# Reshaping a minibinder against NusG

The target was the transcription antitermination factor NusG from Chitinophaga.

Target sequence: MFNEQPLAWYAVYTRAKCEKKVADLLTRKKVEHYYPVKQLVRGRKIVETPLFASYVFVHIPESRSWVVRETENVVNFVYWLEQPAIIPDHEIALIRHFLRDYEEVSVEHFPIQAGRESTSPSGGKIIQLGSSRVKVALNSLGCMLTASIPSREVRVIAGNKTANGHHY

Starting binder: QEYDGKAKISLEKNDKGEPIIRVTFAPKVSDKVGGFSNIDFLLFKDEDDEDDEENIELKKKVALSIAMFLIENN

The predicted pose of the binder on its target:
């Protein structure tokens, strides 16, 4: 019987403005990855820009790290304590959720606070919520993900968010 | 307040006296979100936030939407 290494999310540094090229190469290599983009209006054009400049995320077992490192325009993995940093699945899921269902999604750097202390007393996650904005710390990525709550999306609640998150 | 036996939503205050919405997961559900037993939504006033009472139900709906998304995608 085989012992499979678990899949984990990692962040990969790319050469500047090569994020899409790296993502395309990873697709050809059959490497599961995530390259989050947002749309910006630049003059009369809509352009896609990386939400995290110079980053692509990969979902791999550790044994496939060489395939990623050998990809053209990849600089290296992001490291934490001399090991590739693992990004919790829920941080990736939050990025996807905000980009799908929210507006004006942006990433802000914030000073890294000591340790990972942004949890509730019961061991839960803390998310900041205003009337029109939501903010969540992505502690593994050292940033704050912020977005605007679309007023029309609020009329359809939780149990139907797949239907709500699709279209209008 | 309870949602489908999977979670409860309550308006509470944290240790600093700040208002929060707490979504508390049933034990089996918490395993799916990486072991979190709850998610606390720290309420803050942005520049457009003038009416807390009418907006609290909206904030609960947003909090529930995010919490259920995390359950379904972890």
């Amino acid at each position: 019987m085989f012992n499979e290494q678990p899949l984990a999310w990692y962040a990969v540094y790319t050469r500047a403005k090569c994020e899409k090229k790296v993502a395309d190469l990873l697709t050809r290599k059959k490497v599961e990855h995530y390259y989050p983009v947002k749309q910006l209006v630049r003059g009369r054009k809509i352009v896609e820009t990386p939400l995290f400049a110079s980053y692509v995320f990969v979902h791999i077992p550790e044994s496939r790290s060489w395939v990623v490192r050998e990809t053209e325009n990849v600089v290296n993995f992001v490291y934490w304590l001399e090991q590739p940093a693992i990004i919790p699945d829920h941080e990736i899921a939050l990025i996807r959720h905000f980009l799908r269902d929210y507006e004006e999604v942006s990433v802000e750097h914030f000073p890294i606070q000591a340790g990972r202390e942004s949890t509730s007393p019961s061991g839960g996650k803390i998310i900041q919520l205003g009337s029109s904005r939501v903010k969540v710390a992505l502690n593994s990525l050292g940033c704050m993900l912020t977005a605007s709550i679309p007023s029309r999306e609020v009329r359809v609640i939780a149990g139907n968010k797949t239907a709500n998150g699709h279209h209008y | 307040q309870e949602y489908d036996g999977k979670a409860k939503i309550s308006l509470e205050k944290n240790d600093k006296g700040e208002p929060i919405i707490r979504v508390t997961f049933a034990p089996k559900v918490s395993d799916k979100v990486g072991g979190f037993s709850n998610i606390d939504f720290l309420l803050f006033k942005d520049e457009d936030d003038e009416d807390d009472e009418e907006n609290i139900e909206l904030k609960k709906k947003v909090a529930l939407s995010i919490a259920m998304f995390l359950i379904e995608n972890n």

All structures and effects described here were computed, not measured in experiments.

## The pairing strand

The first design, F41D, sent predicted binding downward. In the binder's fourth strand, Phe41 had rested against the target's Ile127 and Leu129. The variant could not be placed reliably, but a charged aspartate probably suited those greasy neighbours poorly. The starting binder remained the template, the best design so far and the base for new swaps.

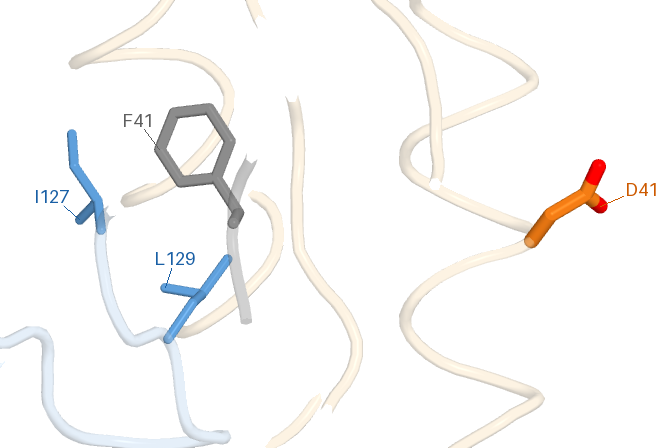
F41D laid onto the earlier pose, with the old side chain gray, the new one orange and target Ile127 and Leu129 blue. Each close-up shows one of several predicted models, with close polar atoms joined by dashes; the discussion ignores those that don't recur across predictions.

With D40P and I66V together, the binder ranked far below the template in predicted binding. Its Asp40 had formed backbone hydrogen bonds with target Lys125 and Ile127, while Ile66, in its helix, touched target Tyr102. No dependable pose emerged. Proline lacks the backbone NH used in strand pairing, making it the likelier culprit, though neither swap was tested alone.

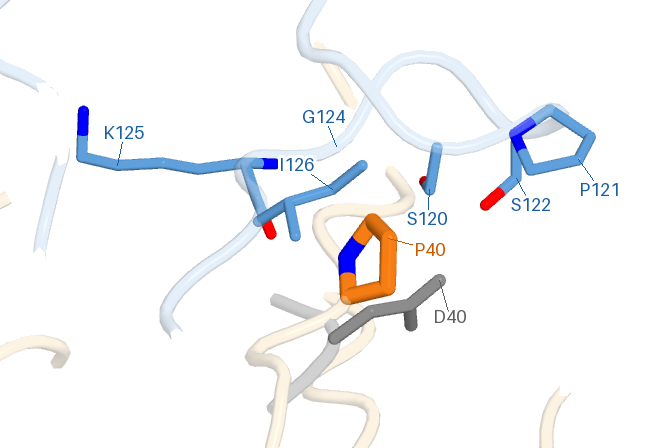
D40P laid onto the earlier pose, near target Ser120, Lys125 and Ile126.

Edited by F41M, the binder was expected to hold the target less strongly. Its placement was uncertain, leaving no contacts to compare with Phe41's. Methionine is hydrophobic, so greasiness alone seemed insufficient: target Ile127 and Leu129 may prefer a broad, rigid ring.

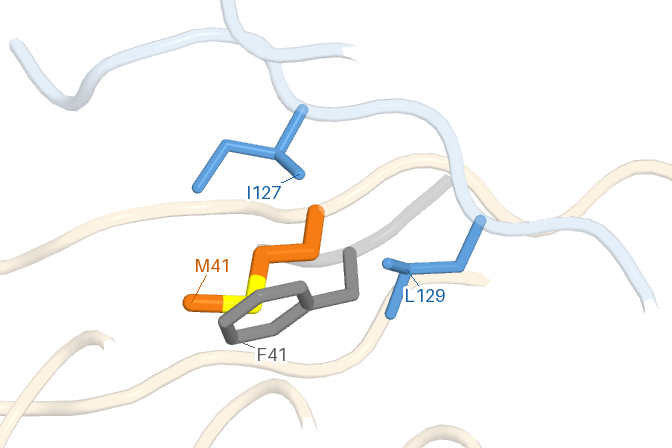
F41M beside target Ile127 and Leu129.

## The helix and its surroundings

The next design combined N38S and L58R, which helped predicted binding. On the binder's strand, Asn38 had hydrogen-bonded to target Ser122 and Lys125, whereas Ser38 only grazed Pro121. In the helix, Leu58 had scarcely reached target Val154, but the longer, polar Arg58 donated a hydrogen bond to the backbone of Ser131. The pose shifted, and binder Ser65 gained a bond to the backbone of target Arg155. This design could not separate the swaps, and both entered the template.

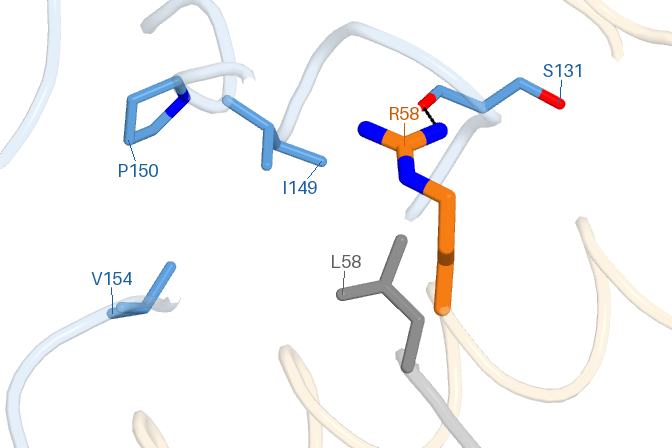
L58R among target Ser131, Ile149, Pro150 and Val154.

For S65D, predicted binding showed no clear direction. This helix position exchanged its bond to the target's Arg155 backbone for hydrogen bonds with His97 and Tyr102, and binder Ile66 settled against target Phe98. Gains and losses perhaps cancelled, and Ser65 stayed.

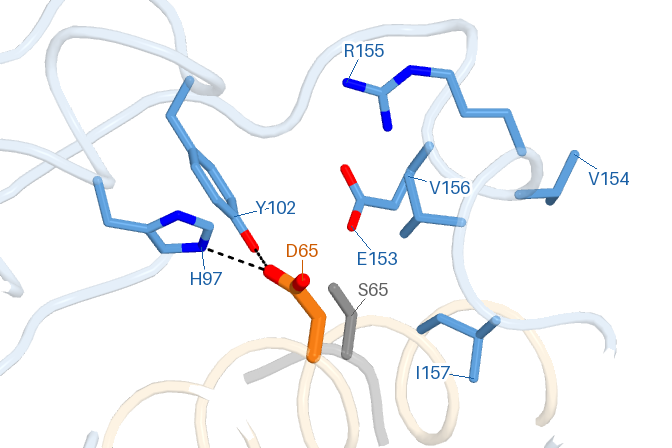
S65D with target His97, Tyr102 and Arg155.

With E72A, the binder ranked about level with the template in the predictions. Its Glu72 had only brushed target Ile157 and Ala158, and alanine made no lasting contact. Binder Ser65 also lost its bond to Arg155, again suggesting that this bond was dispensable. The swap was not kept.

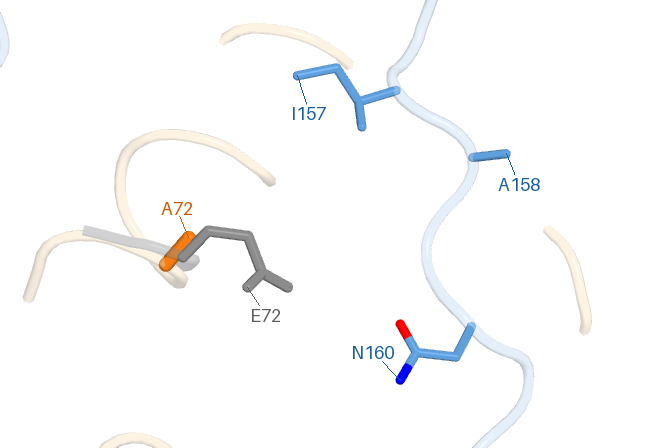
E72A near target Ile157, Ala158 and Asn160.

## Strands in and around the interface

Given K6L, the binder was predicted to bind more strongly. Lys6, in its second strand, had skimmed target Asn160, and Leu6 had no consistent partner, so direct contacts did not explain the gain. Elsewhere, the binder's loop residue Phe36 picked up packing against target His90, Gly124 and Lys125, hinting at an indirect effect. Leu6 joined the template.

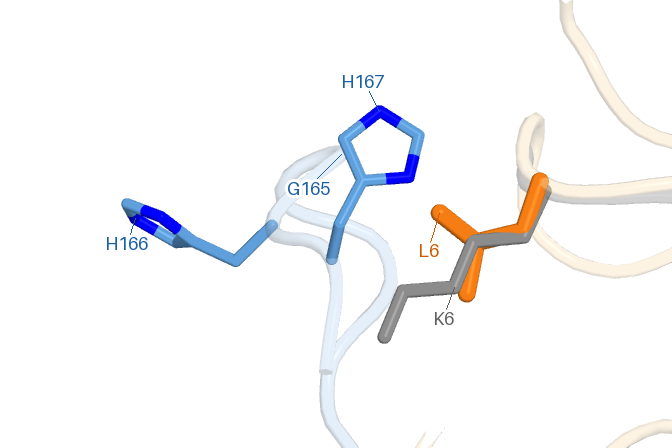
K6L with the old binder laid onto the new pose, near target Gly165, His166 and His167.

I39W and D49H were evaluated together and hurt modelled binding. Binder Ile39 had lain against target Lys125 and Ile127, but tryptophan kept only Ile127. In a binder loop, histidine gave up Asp49's hydrogen bond and packing with target Ser131. The pose moved, and Phe36 lost its packing. Excess bulk, the missing bond or both could have been responsible, and the template stood.

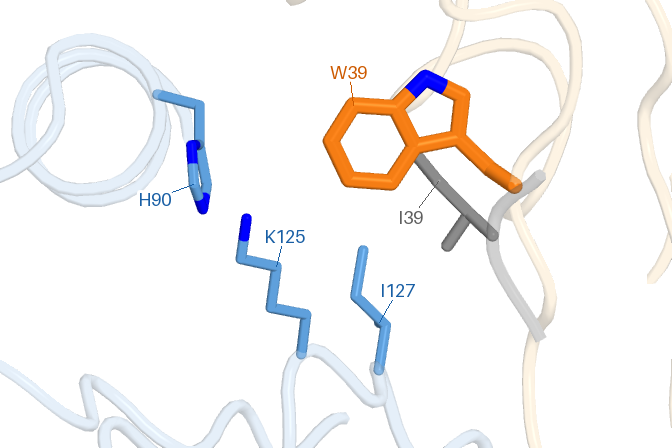
I39W beside target His90, Lys125 and Ile127.

D40K left predicted binding roughly flat. Lysine preserved the backbone bonds to target Lys125 and Ile127 and leaned on Ile126, while binder Ile66 lost touch with target Tyr102. Tolerance of a reversed charge suggested that the backbone mattered most here, consistent with the earlier proline result. Asp40 was retained.

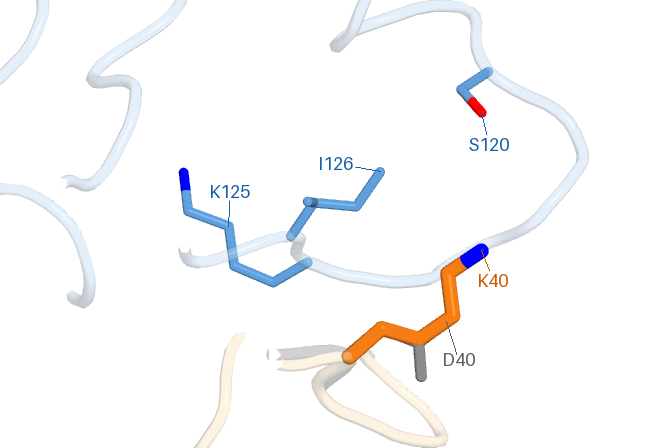
D40K with target Ser120, Lys125 and Ile126.

With L6Y, the design fell below the template as a predicted binder. Neither side chain held a steady contact with the target. Binder Asn73 gained packing on target Ala93, but Phe36 parted from target His90 and Gly124, and Ile39 from Ile127. The larger ring may have altered how the binder sat, and Leu6 stayed.

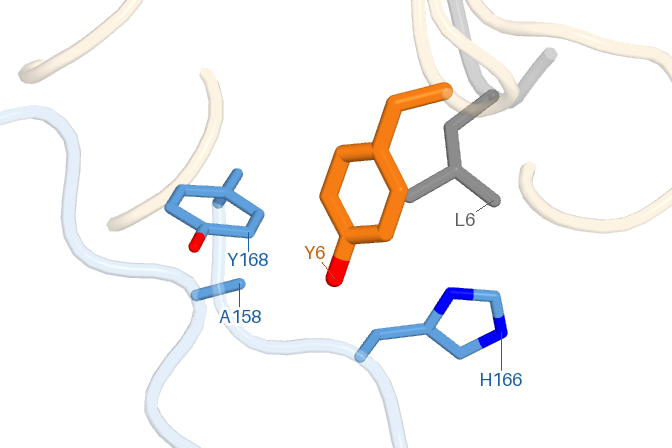
L6Y with the old binder laid onto the new pose, near target Ala158, His166 and Tyr168.

Carrying L42P, the binder was expected to bind far less strongly. The backbone of its Leu42 had paired with target Ile127 and Leu129, and the variant had no trustworthy pose. Proline probably disrupted that pairing by removing a hydrogen bond donor and bending the strand. It was discarded.

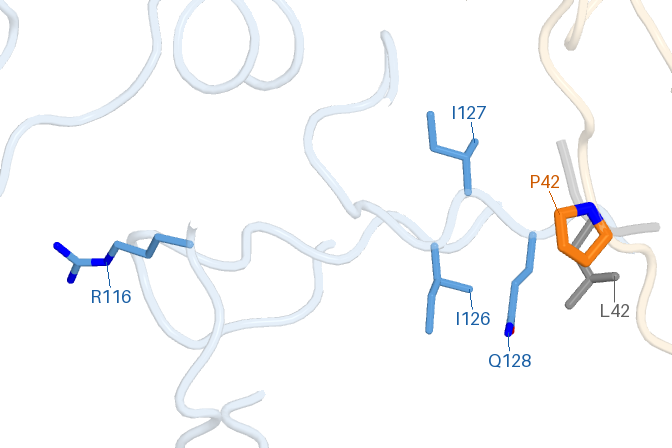
L42P near target Ile126, Ile127 and Gln128.

## Contacts around the target's loops

The reversal R58L hurt computed binding. In the template, binder Arg58 reached the backbones of target Ser131 and Pro150, hydrogen bonds that leucine's side chain cannot make. Leu58 found no steady partner, and binder Asp46 stopped packing against Ser131. Because Ser38 was still present, this design isolated a contribution from arginine, which stayed.

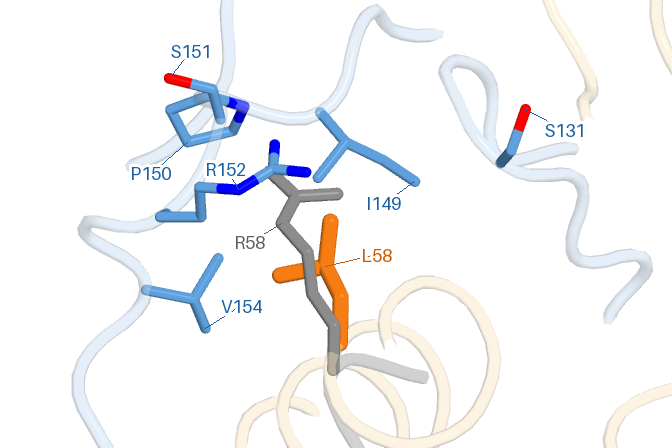
R58L among target Ser131, Pro150 and Val154.

F36I moved predicted binding downward. The binder's Phe36 ring had covered target His90, Gly124 and Lys125, while isoleucine held on to none of them. Binder Ile39 also lost its packing, and Asp40 its backbone pairing with Lys125. The ring seemed to steady this end of the strand, and it was retained.

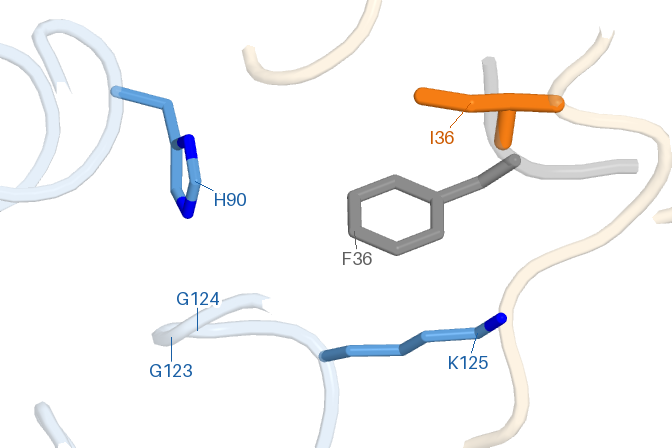
F36I beside target His90, Gly124 and Lys125.

With L6A and D48Q, the binder was predicted to rank below the template. Ala6, like leucine, made no stable target contact, and loop position 48 merely traded a faint touch on target Ser132 for one on Ser131. Binder Phe36 slipped off target Gly124 and Lys125, and Ile39 off Lys125. That echoed L6Y, but the blame could not be assigned to either swap, and both were dropped.

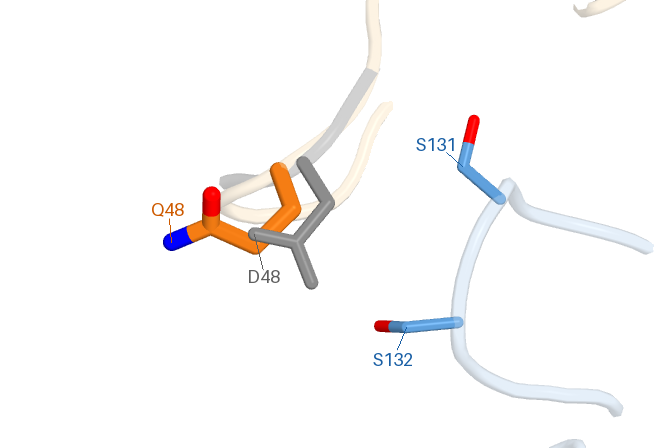
D48Q near target Ser131 and Ser132.

## Packing along the pairing strand

Edited by I39L, the binder was predicted to bind far more strongly. Leu39 lay against the same target residues as isoleucine, Lys125 and Ile127, and the differences appeared next door. Binder Ser37 gained hydrogen bonds to the backbones of target Ser122 and Gly123, and Asp40 bonded to target Ser120, although Phe36 lost Gly124. Leucine branches farther from the backbone, which may have let the strand settle more snugly. The swap was kept.

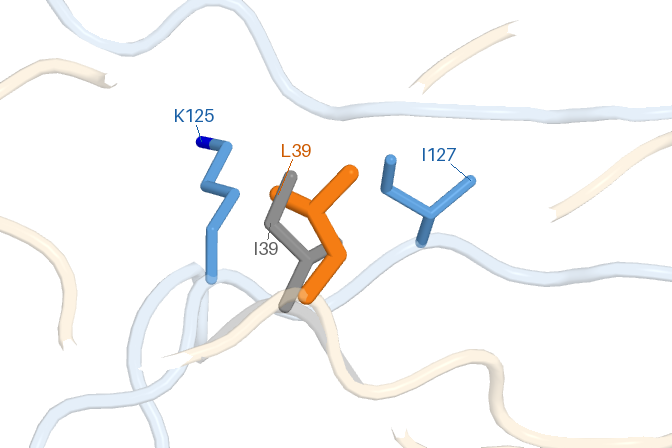
I39L against target Lys125 and Ile127.

## What this target wants

The best design overall carried K6L, N38S, I39L and L58R. Its predicted binding was far better than the starting binder's, and its interface was modelled with confidence.

Final binder: QEYDGLAKISLEKNDKGEPIIRVTFAPKVSDKVGGFSSLDFLLFKDEDDEDDEENIERKKKVALSIAMFLIENN

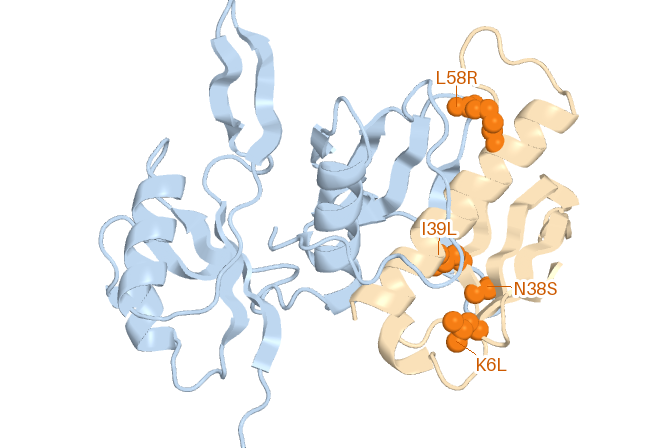
The whole final complex, with the target pale blue, the binder pale orange and side chains that differ from the start as orange spheres.

The predictions favored a binder strand whose backbone, through positions 38, 40, 42 and the adjoining 44, paired with target Lys125, Ile127 and Leu129. Along it, shape appeared to matter as much as greasiness: leucine did best at 39, and phenylalanine at 41 and in the loop at 36. Position 40 accepted either charge. Beyond the strand, they favored arginine at 58, reaching the target backbone at Ser131, and leucine at 6, whose benefit seemed indirect. The swaps tried at 65 and 72 mattered little.

They argued most strongly against proline in the pairing strand, and also against the replacements tried for Phe36 and Phe41, leucine at 58 and tyrosine at 6. Tryptophan at 39 and alanine at 6 looked unpromising too, though each was seen only alongside another swap.